# Variants of a minibinder against the chaperone protein YajL

The target is the chaperone protein YajL from the PVC group: MKKKNVCVLVADGSEEMEVVIVVDVLRRAGVSVFLAGVGEETRMVTTSRGVRIAPDGAWDPAEANRFDALVIPGGIGGTEAMCADASVKQAVRDFVAAGKWVASICAGPTVLRDAGVLTGRRFTCHPACREDLQSAGTWVDERVVRDGNIVTSQAPGTAFAFALALVELLESRATAQNVAAGMLYPL

The starting binder: MTEAEFDEYRAGALRGFLDWAVRYARKQGMRDPGEIRRFAERQEPIFDRLNPFFRRRAEAAAAQ

Modelled complex:
Amino acid sequence: MKKKNVCVLVADGSEEMEVVIVVDVLRRAGVSVFLAGVGEETRMVTTSRGVRIAPDGAWDPAEANRFDALVIPGGIGGTEAMCADASVKQAVRDFVAAGKWVASICAGPTVLRDAGVLTGRRFTCHPACREDLQSAGTWVDERVVRDGNIVTSQAPGTAFAFALALVELLESRATAQNVAAGMLYPL
Amino acid sequence: MTEAEFDEYRAGALRGFLDWAVRYARKQGMRDPGEIRRFAERQEPIFDRLNPFFRRRAEAAAAQ
């Protein structure tokens, strides 16, 4: 089976738990993960609660087609930065149209709404974002929601379940179970 | 969107969030109505941190 290649976006103000948990869990699964910085300064990003993270490199839309999945974390500041980036929204549209995975958590599904990809889809987000996003699709109060090639989740407290759902979709249920066991995460 | 329209939108959105917080508290096993209400009210700062975000989104949508 060919190794999957995932782009996880990060910007100043991104939710550090959502970013780091997704990157960590996917890498435990053997997935190739590129942590891509969005914004004017991408050598170091300062997350929503002040953690400094050095991305693997800058977000480059010209290279987006090499990824099998695009992951958009939450955090108010990070979500705003990604909504403001037309190339991010275009990549979201391109991935959905190509049948590639798009995954987003917490406030991050705002980017999916702005890209116009939630029409007719079941999705979730942080409950505090529900009223803003609910007209874009069918909001569901579940920790992780999959509809076709779109996967959404709610908060840092759901980030493990979110990441493990991605492992199952990209690799296998057995791989997801093995990664969860190694982290002592309940099956 | 006018200021008054946004204030009404925000008030409805906040009410919906606090209603969700009540349901969440019950799912976590809280049973006393007063305790549940106080828990839900303590969640309002989380929504307030999102308020400028929702305002900017609402203003951008109205400008289109």

All structures and effects on binding described here are computed predictions, not measurements.

## p.Phe54Arg

With p.Phe54Arg, the binder is predicted to hold the target about as firmly as the starting design, which remains the current lead. Phe54, in the binder's second helix, lies against target Ala128, Cys129 and Asp132, whereas arginine finds no stable partner. Binder Pro52 picks up target Asp132, perhaps compensating, although binder Arg56 loses its salt bridge to target Glu80.

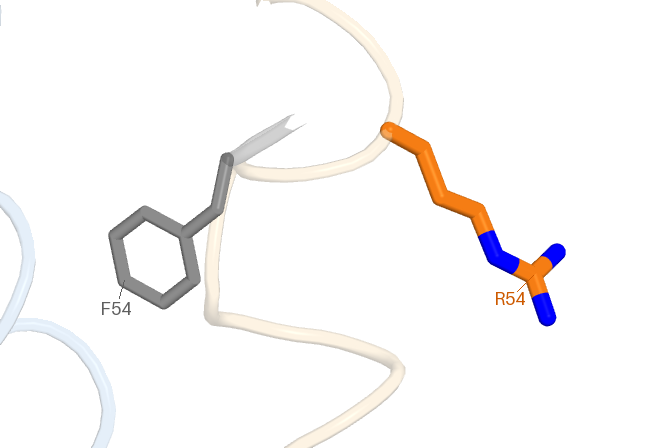
The p.Phe54Arg site with the old binder overlaid on the new pose, old side chain gray and new orange; target residues, blue in close-ups, are too distant to appear. Dashes in these pictures mark polar contacts in a single prediction; only those that persist from model to model count as bonds in the text.

## p.Gly12Gln/p.Trp20Glu

With p.Gly12Gln/p.Trp20Glu, predicted binding weakens sharply, and no reliable pose emerges. In the binder's first helix, Gly12 has no regular partner, while Trp20 rests on target Pro127 and hydrogen-bonds to target Asp141. Glutamate would bring a negative charge toward that aspartate, but this variant cannot separate the two mutations.

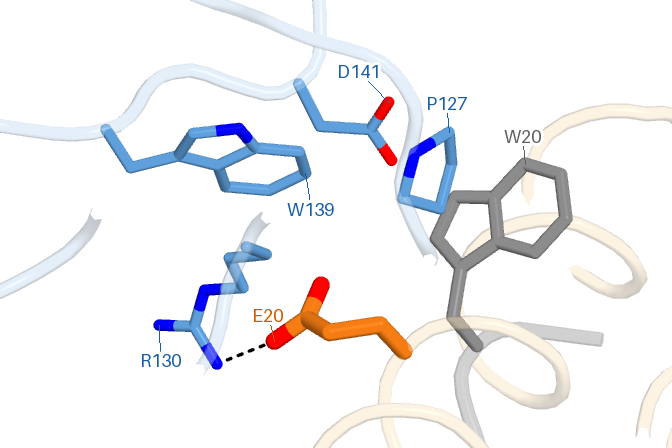
The p.Trp20Glu site with target Pro127, Arg130, Trp139 and Asp141.

## p.Phe17Leu/p.Arg56Met

The binder with p.Phe17Leu/p.Arg56Met is expected to bind far less avidly than the current lead. It cannot be placed with confidence. Leucine removes the first-helix ring that covers target Pro127 and Ala128, and methionine removes the second-helix charge that pairs with target Glu80. Either loss could be responsible.

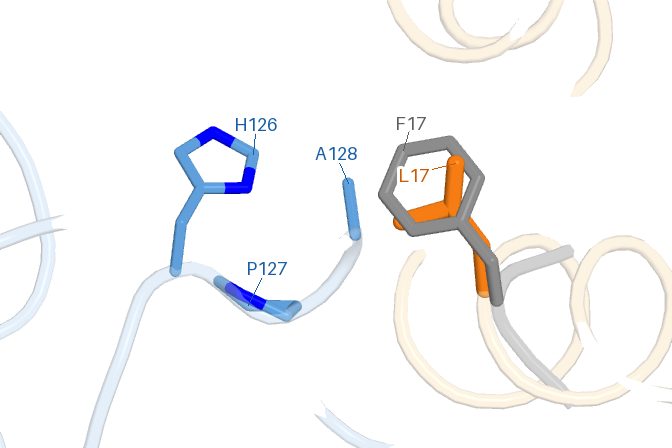
The p.Phe17Leu site with target His126, Pro127 and Ala128.

## p.Trp20Leu

With p.Trp20Leu alone, the modelled binder holds the target much less firmly and has no convincing pose. Leucine is still hydrophobic, but offers neither a broad face for target Pro127 nor a hydrogen-bond donor for target Asp141. I infer that the site needs more than a greasy side chain.

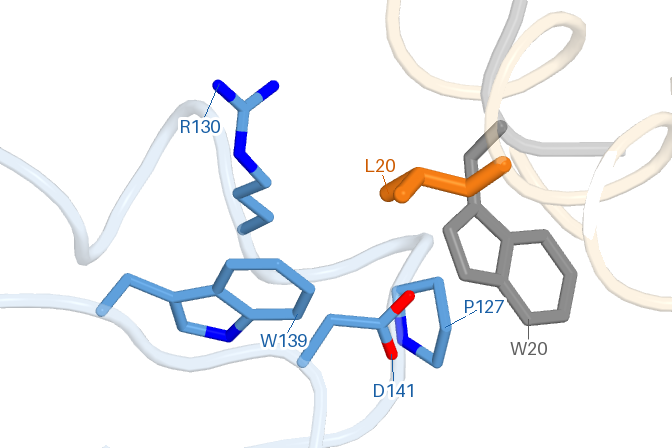
The p.Trp20Leu site with target Pro127, Arg130, Trp139 and Asp141.

## p.Gly12Arg

With p.Gly12Arg, predicted binding improves greatly, and this variant becomes the current lead. Where glycine has no side chain to offer, arginine lies along target Glu131 and forms a salt bridge with it. That pairing probably outweighs the lost contact between binder Leu50 and target Ala128. Replacing glycine may also steady the first helix.

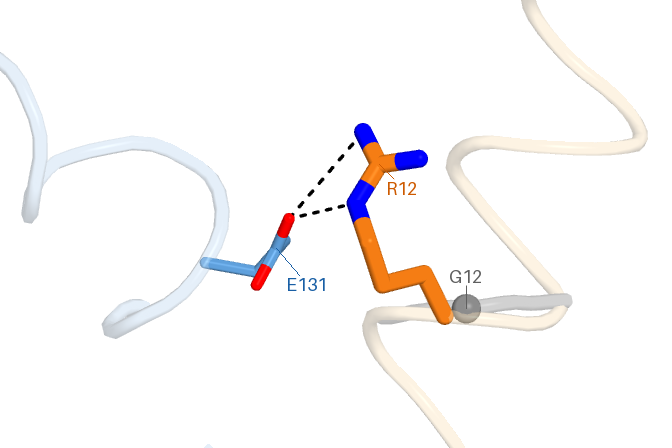
The p.Gly12Arg site with target Glu131.

## p.Leu50Gln

The binder with p.Leu50Gln is predicted to bind far less avidly than the current lead, and its placement becomes uncertain. Binder Leu50, in the second helix, makes a hydrophobic contact with target Ile76. A polar amide is presumably a poor match for that surface.

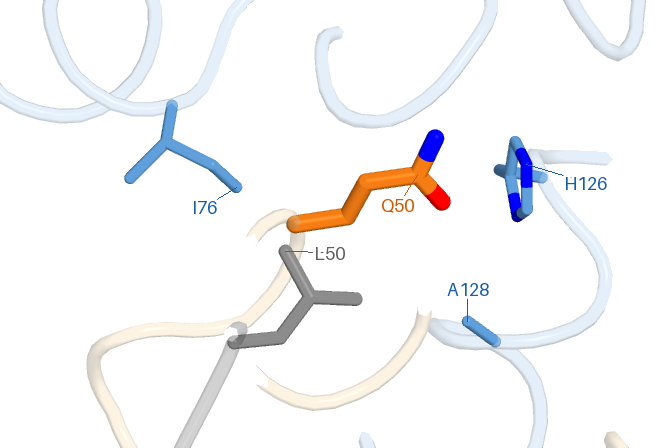
The p.Leu50Gln variant overlaid on the earlier pose, with target Ile76, His126 and Ala128.

## p.Arg56Gly

With p.Arg56Gly, the binder is expected to hold the target much less firmly. No dependable pose is found. Glycine cannot make the salt bridge to target Glu80, and its flexibility may also loosen the second helix, so the cost need not be purely electrostatic.

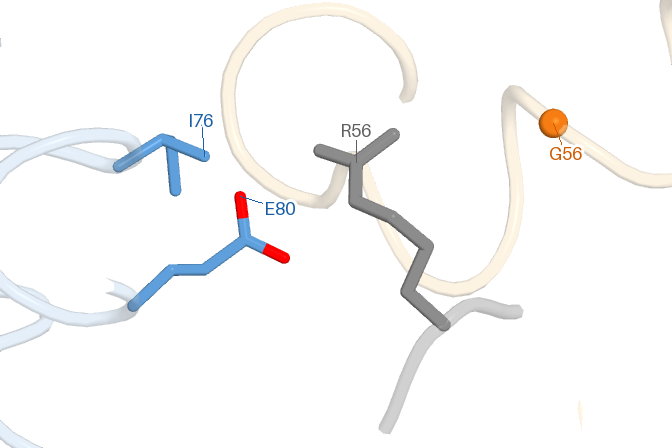
The p.Arg56Gly variant overlaid on the earlier pose, with target Ile76 and Glu80.

## p.Phe17Ile/p.Arg56Lys

With p.Phe17Ile/p.Arg56Lys, computed binding weakens markedly. Isoleucine keeps target Ala128 but loses Pro127, and lysine, despite its charge, does not hold target Glu80. The binder shifts: its Arg12 now bridges to target Asp132, leaving target Glu131 to binder Arg15. Side-chain shape seems to matter, though neither mutation can be singled out.

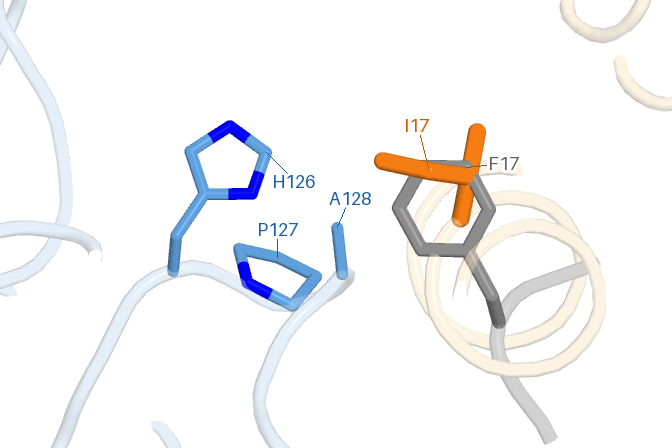
The p.Phe17Ile site with target His126, Pro127 and Ala128.

## p.Tyr9Phe/p.Lys27Glu

The binder with p.Tyr9Phe/p.Lys27Glu is predicted to bind about as avidly as the current lead, so neither mutation is kept. In the lead's first helix, Tyr9 lies against target Glu131 and Asp132, and phenylalanine does the same. Glutamate gives up the salt bridge from binder Lys27 to target Asp141. Both the hydroxyl and that bridge look dispensable, unless their effects cancel.

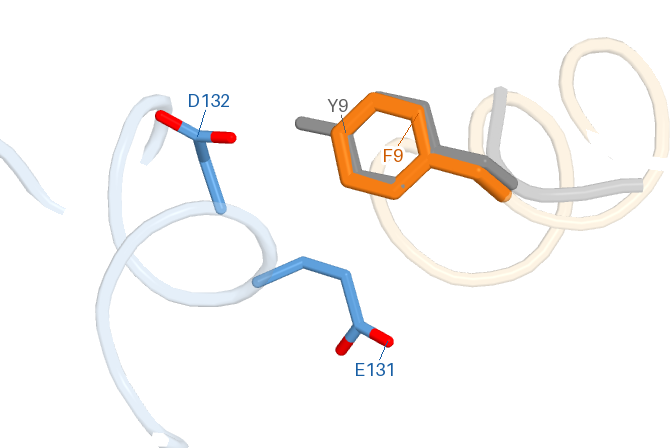
The p.Tyr9Phe site with target Glu131 and Asp132.

## p.Asp48Glu/p.Ala58Arg

With p.Asp48Glu/p.Ala58Arg, the modelled binder holds the target more firmly, and both second-helix mutations join p.Gly12Arg in the current lead. Binder position 48 makes no lasting contact with either side chain in place. Binder Arg58, unlike the alanine, reaches target Asp132 and forms a salt bridge. That is a plausible source of the gain, but neither mutation is tested alone.

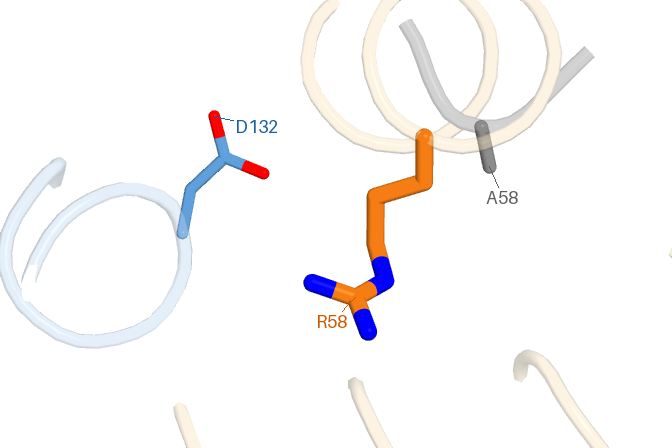
The p.Ala58Arg site with target Asp132.

## p.Arg12Ala/p.Phe54Leu

With p.Arg12Ala/p.Phe54Leu, predicted binding falls steeply. Alanine only grazes target Glu131, with no salt bridge, and leucine lets go of target Ala128, Cys129 and Asp132. The pose moves, drawing binder Phe53 off target Ile76 and Thr79. Since binder position 54 tolerates arginine, I suspect the loss of binder Arg12, though the leucine may contribute.

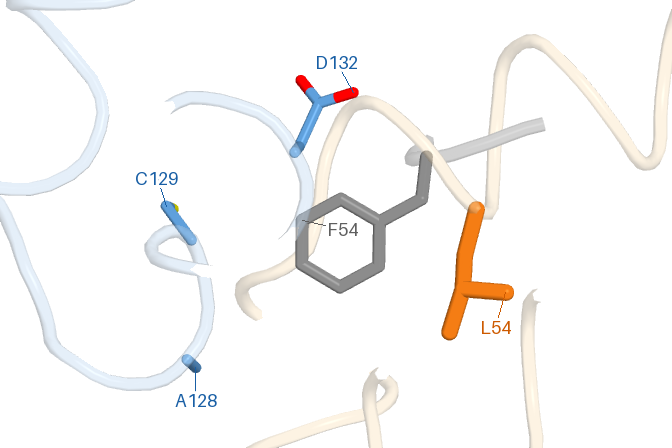
The p.Phe54Leu site with target Ala128, Cys129 and Asp132.

## p.Leu50Ile

The binder with p.Leu50Ile is expected to bind far less avidly than the current lead. Isoleucine keeps target Ile76 and even adds Ala128, while binder Arg49 comes near the target's own Arg49. These contacts hardly explain so large a drop; a beta-branched side chain may sit less comfortably in the helix.

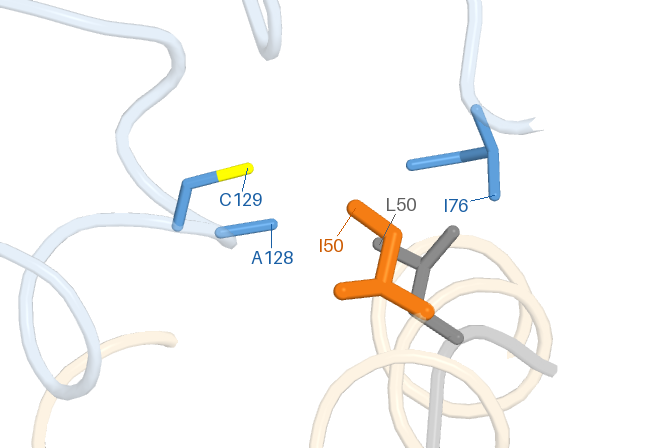
The p.Leu50Ile site with target Ile76, Ala128 and Cys129.

## p.Ala13Lys

With p.Ala13Lys, the binder is predicted to hold the target far less firmly, and it settles into no clear pose. Binder Ala13, in the first helix, touches target Glu131, so a positive charge might seem welcome. But where a methyl group already reaches the target, there is probably no room for lysine.

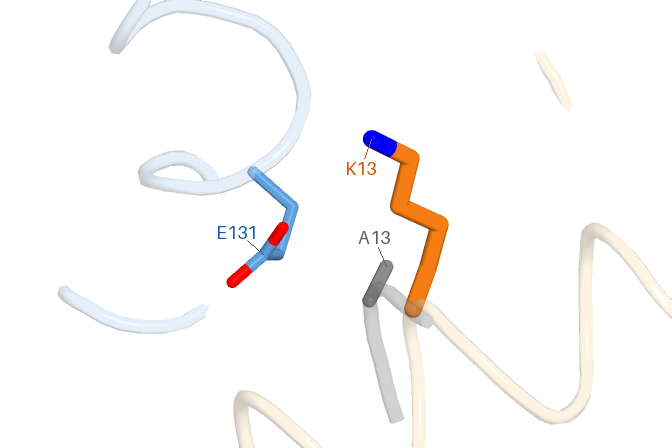
The p.Ala13Lys site with target Glu131.

## p.Trp20Phe/p.Arg56Lys

With p.Trp20Phe/p.Arg56Lys, computed binding weakens greatly, leaving no trustworthy pose. Phenylalanine might still cover target Pro127 but cannot hydrogen-bond to target Asp141, and lysine has less reach than arginine toward target Glu80. Both variants carrying binder Lys56 fare badly, but each also changes an aromatic residue, so the cause stays open.

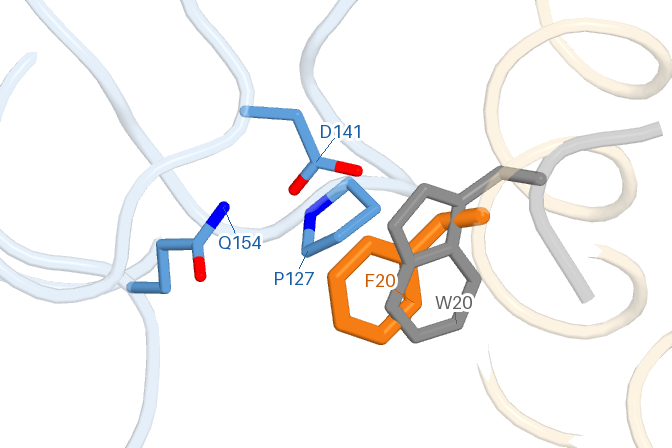
The p.Trp20Phe site overlaid on the earlier pose, with target Pro127, Asp141 and Gln154.

## p.Phe47Trp

The binder with p.Phe47Trp is predicted to bind much less avidly than the current lead. Either ring meets target Ala128 from the second helix, and binder Tyr9 even gains a hydrogen bond to the backbone of target Asp132. The contacts do not account for the loss, though the larger ring may crowd its neighbours.

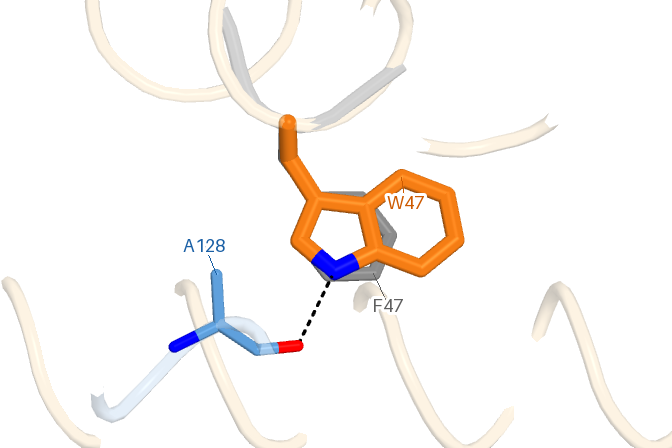
The p.Phe47Trp site with target Ala128.

## p.Tyr9Asn

With p.Tyr9Asn, the modelled binder holds the target far less firmly. Asparagine does not maintain the ring's contacts with target Glu131 and Asp132. The binder repositions, and its Phe53 leaves target Ile76, Thr79 and Glu80. Given that phenylalanine is tolerated here, a ring probably helps to orient the whole binder.

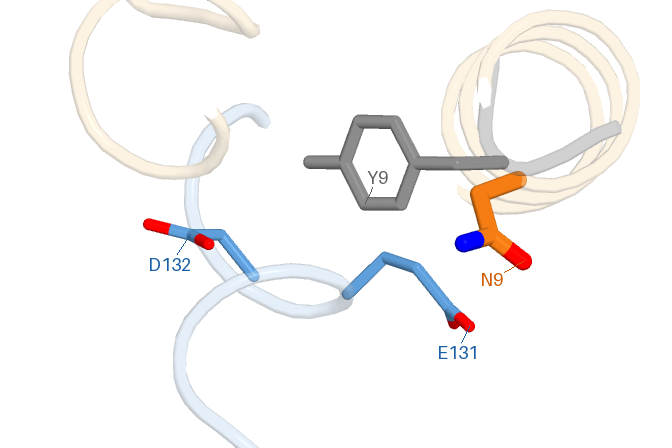
The p.Tyr9Asn site with target Glu131 and Asp132.

## p.Arg57Tyr

With p.Arg57Tyr, predicted binding weakens severely. Binder Arg57 extends from the second helix along target Cys83 and Thr110 to form a salt bridge with target Asp114; tyrosine engages none of them consistently. Binder Tyr9 also loses target Asp132, and binder Phe53 loses target Thr79. The site appears to need arginine's reach and charge.

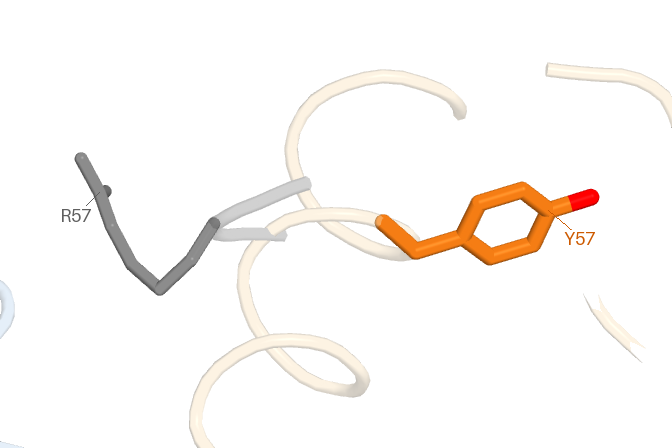
The p.Arg57Tyr site with the old binder overlaid on the new pose and no target residue near enough to draw.

## The final design: p.Gly12Arg/p.Asp48Glu/p.Ala58Arg

The highest-ranked variant carries p.Gly12Arg/p.Asp48Glu/p.Ala58Arg. Its interface is modelled with confidence, and it is predicted to bind far better than the starting design.

Its sequence: MTEAEFDEYRARALRGFLDWAVRYARKQGMRDPGEIRRFAERQEPIFERLNPFFRRRREAAAAQ

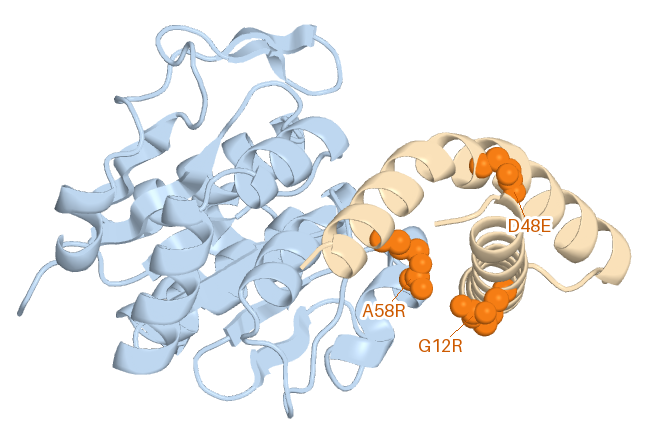
The whole final complex, target pale blue and binder pale orange, with side chains that differ from the start as orange spheres.

## What YajL wants from a binder

The predictions favor arginines facing the target's acidic residues: binder Arg12 pairs with target Glu131, and likewise Arg56 with Glu80, Arg57 with Asp114, and Arg58 with Asp132. Single mutations support the first three, while binder Arg58 is tested only alongside Glu48.

They also favor rings along the binder's first helix: tyrosine or phenylalanine at 9 against target Glu131 and Asp132, tryptophan at 20 for target Pro127 and Asp141, and, less certainly, phenylalanine at 17 over target Pro127 and Ala128. On the second helix, binder Phe47 suits target Ala128 and binder Leu50 suits target Ile76. Binder Phe53 covers target Ile76, Thr79 and Glu80 but is never varied, and binder Phe54 can give way to arginine, at least in the starting design.

On the binder, the predictions argue against a small polar residue at 9, a long side chain at 13, leucine at 20, a larger ring at 47, a polar or beta-branched residue at 50, glycine at 56 and tyrosine at 57. Added positive charge seems to help where it has both an acidic partner and room to reach it.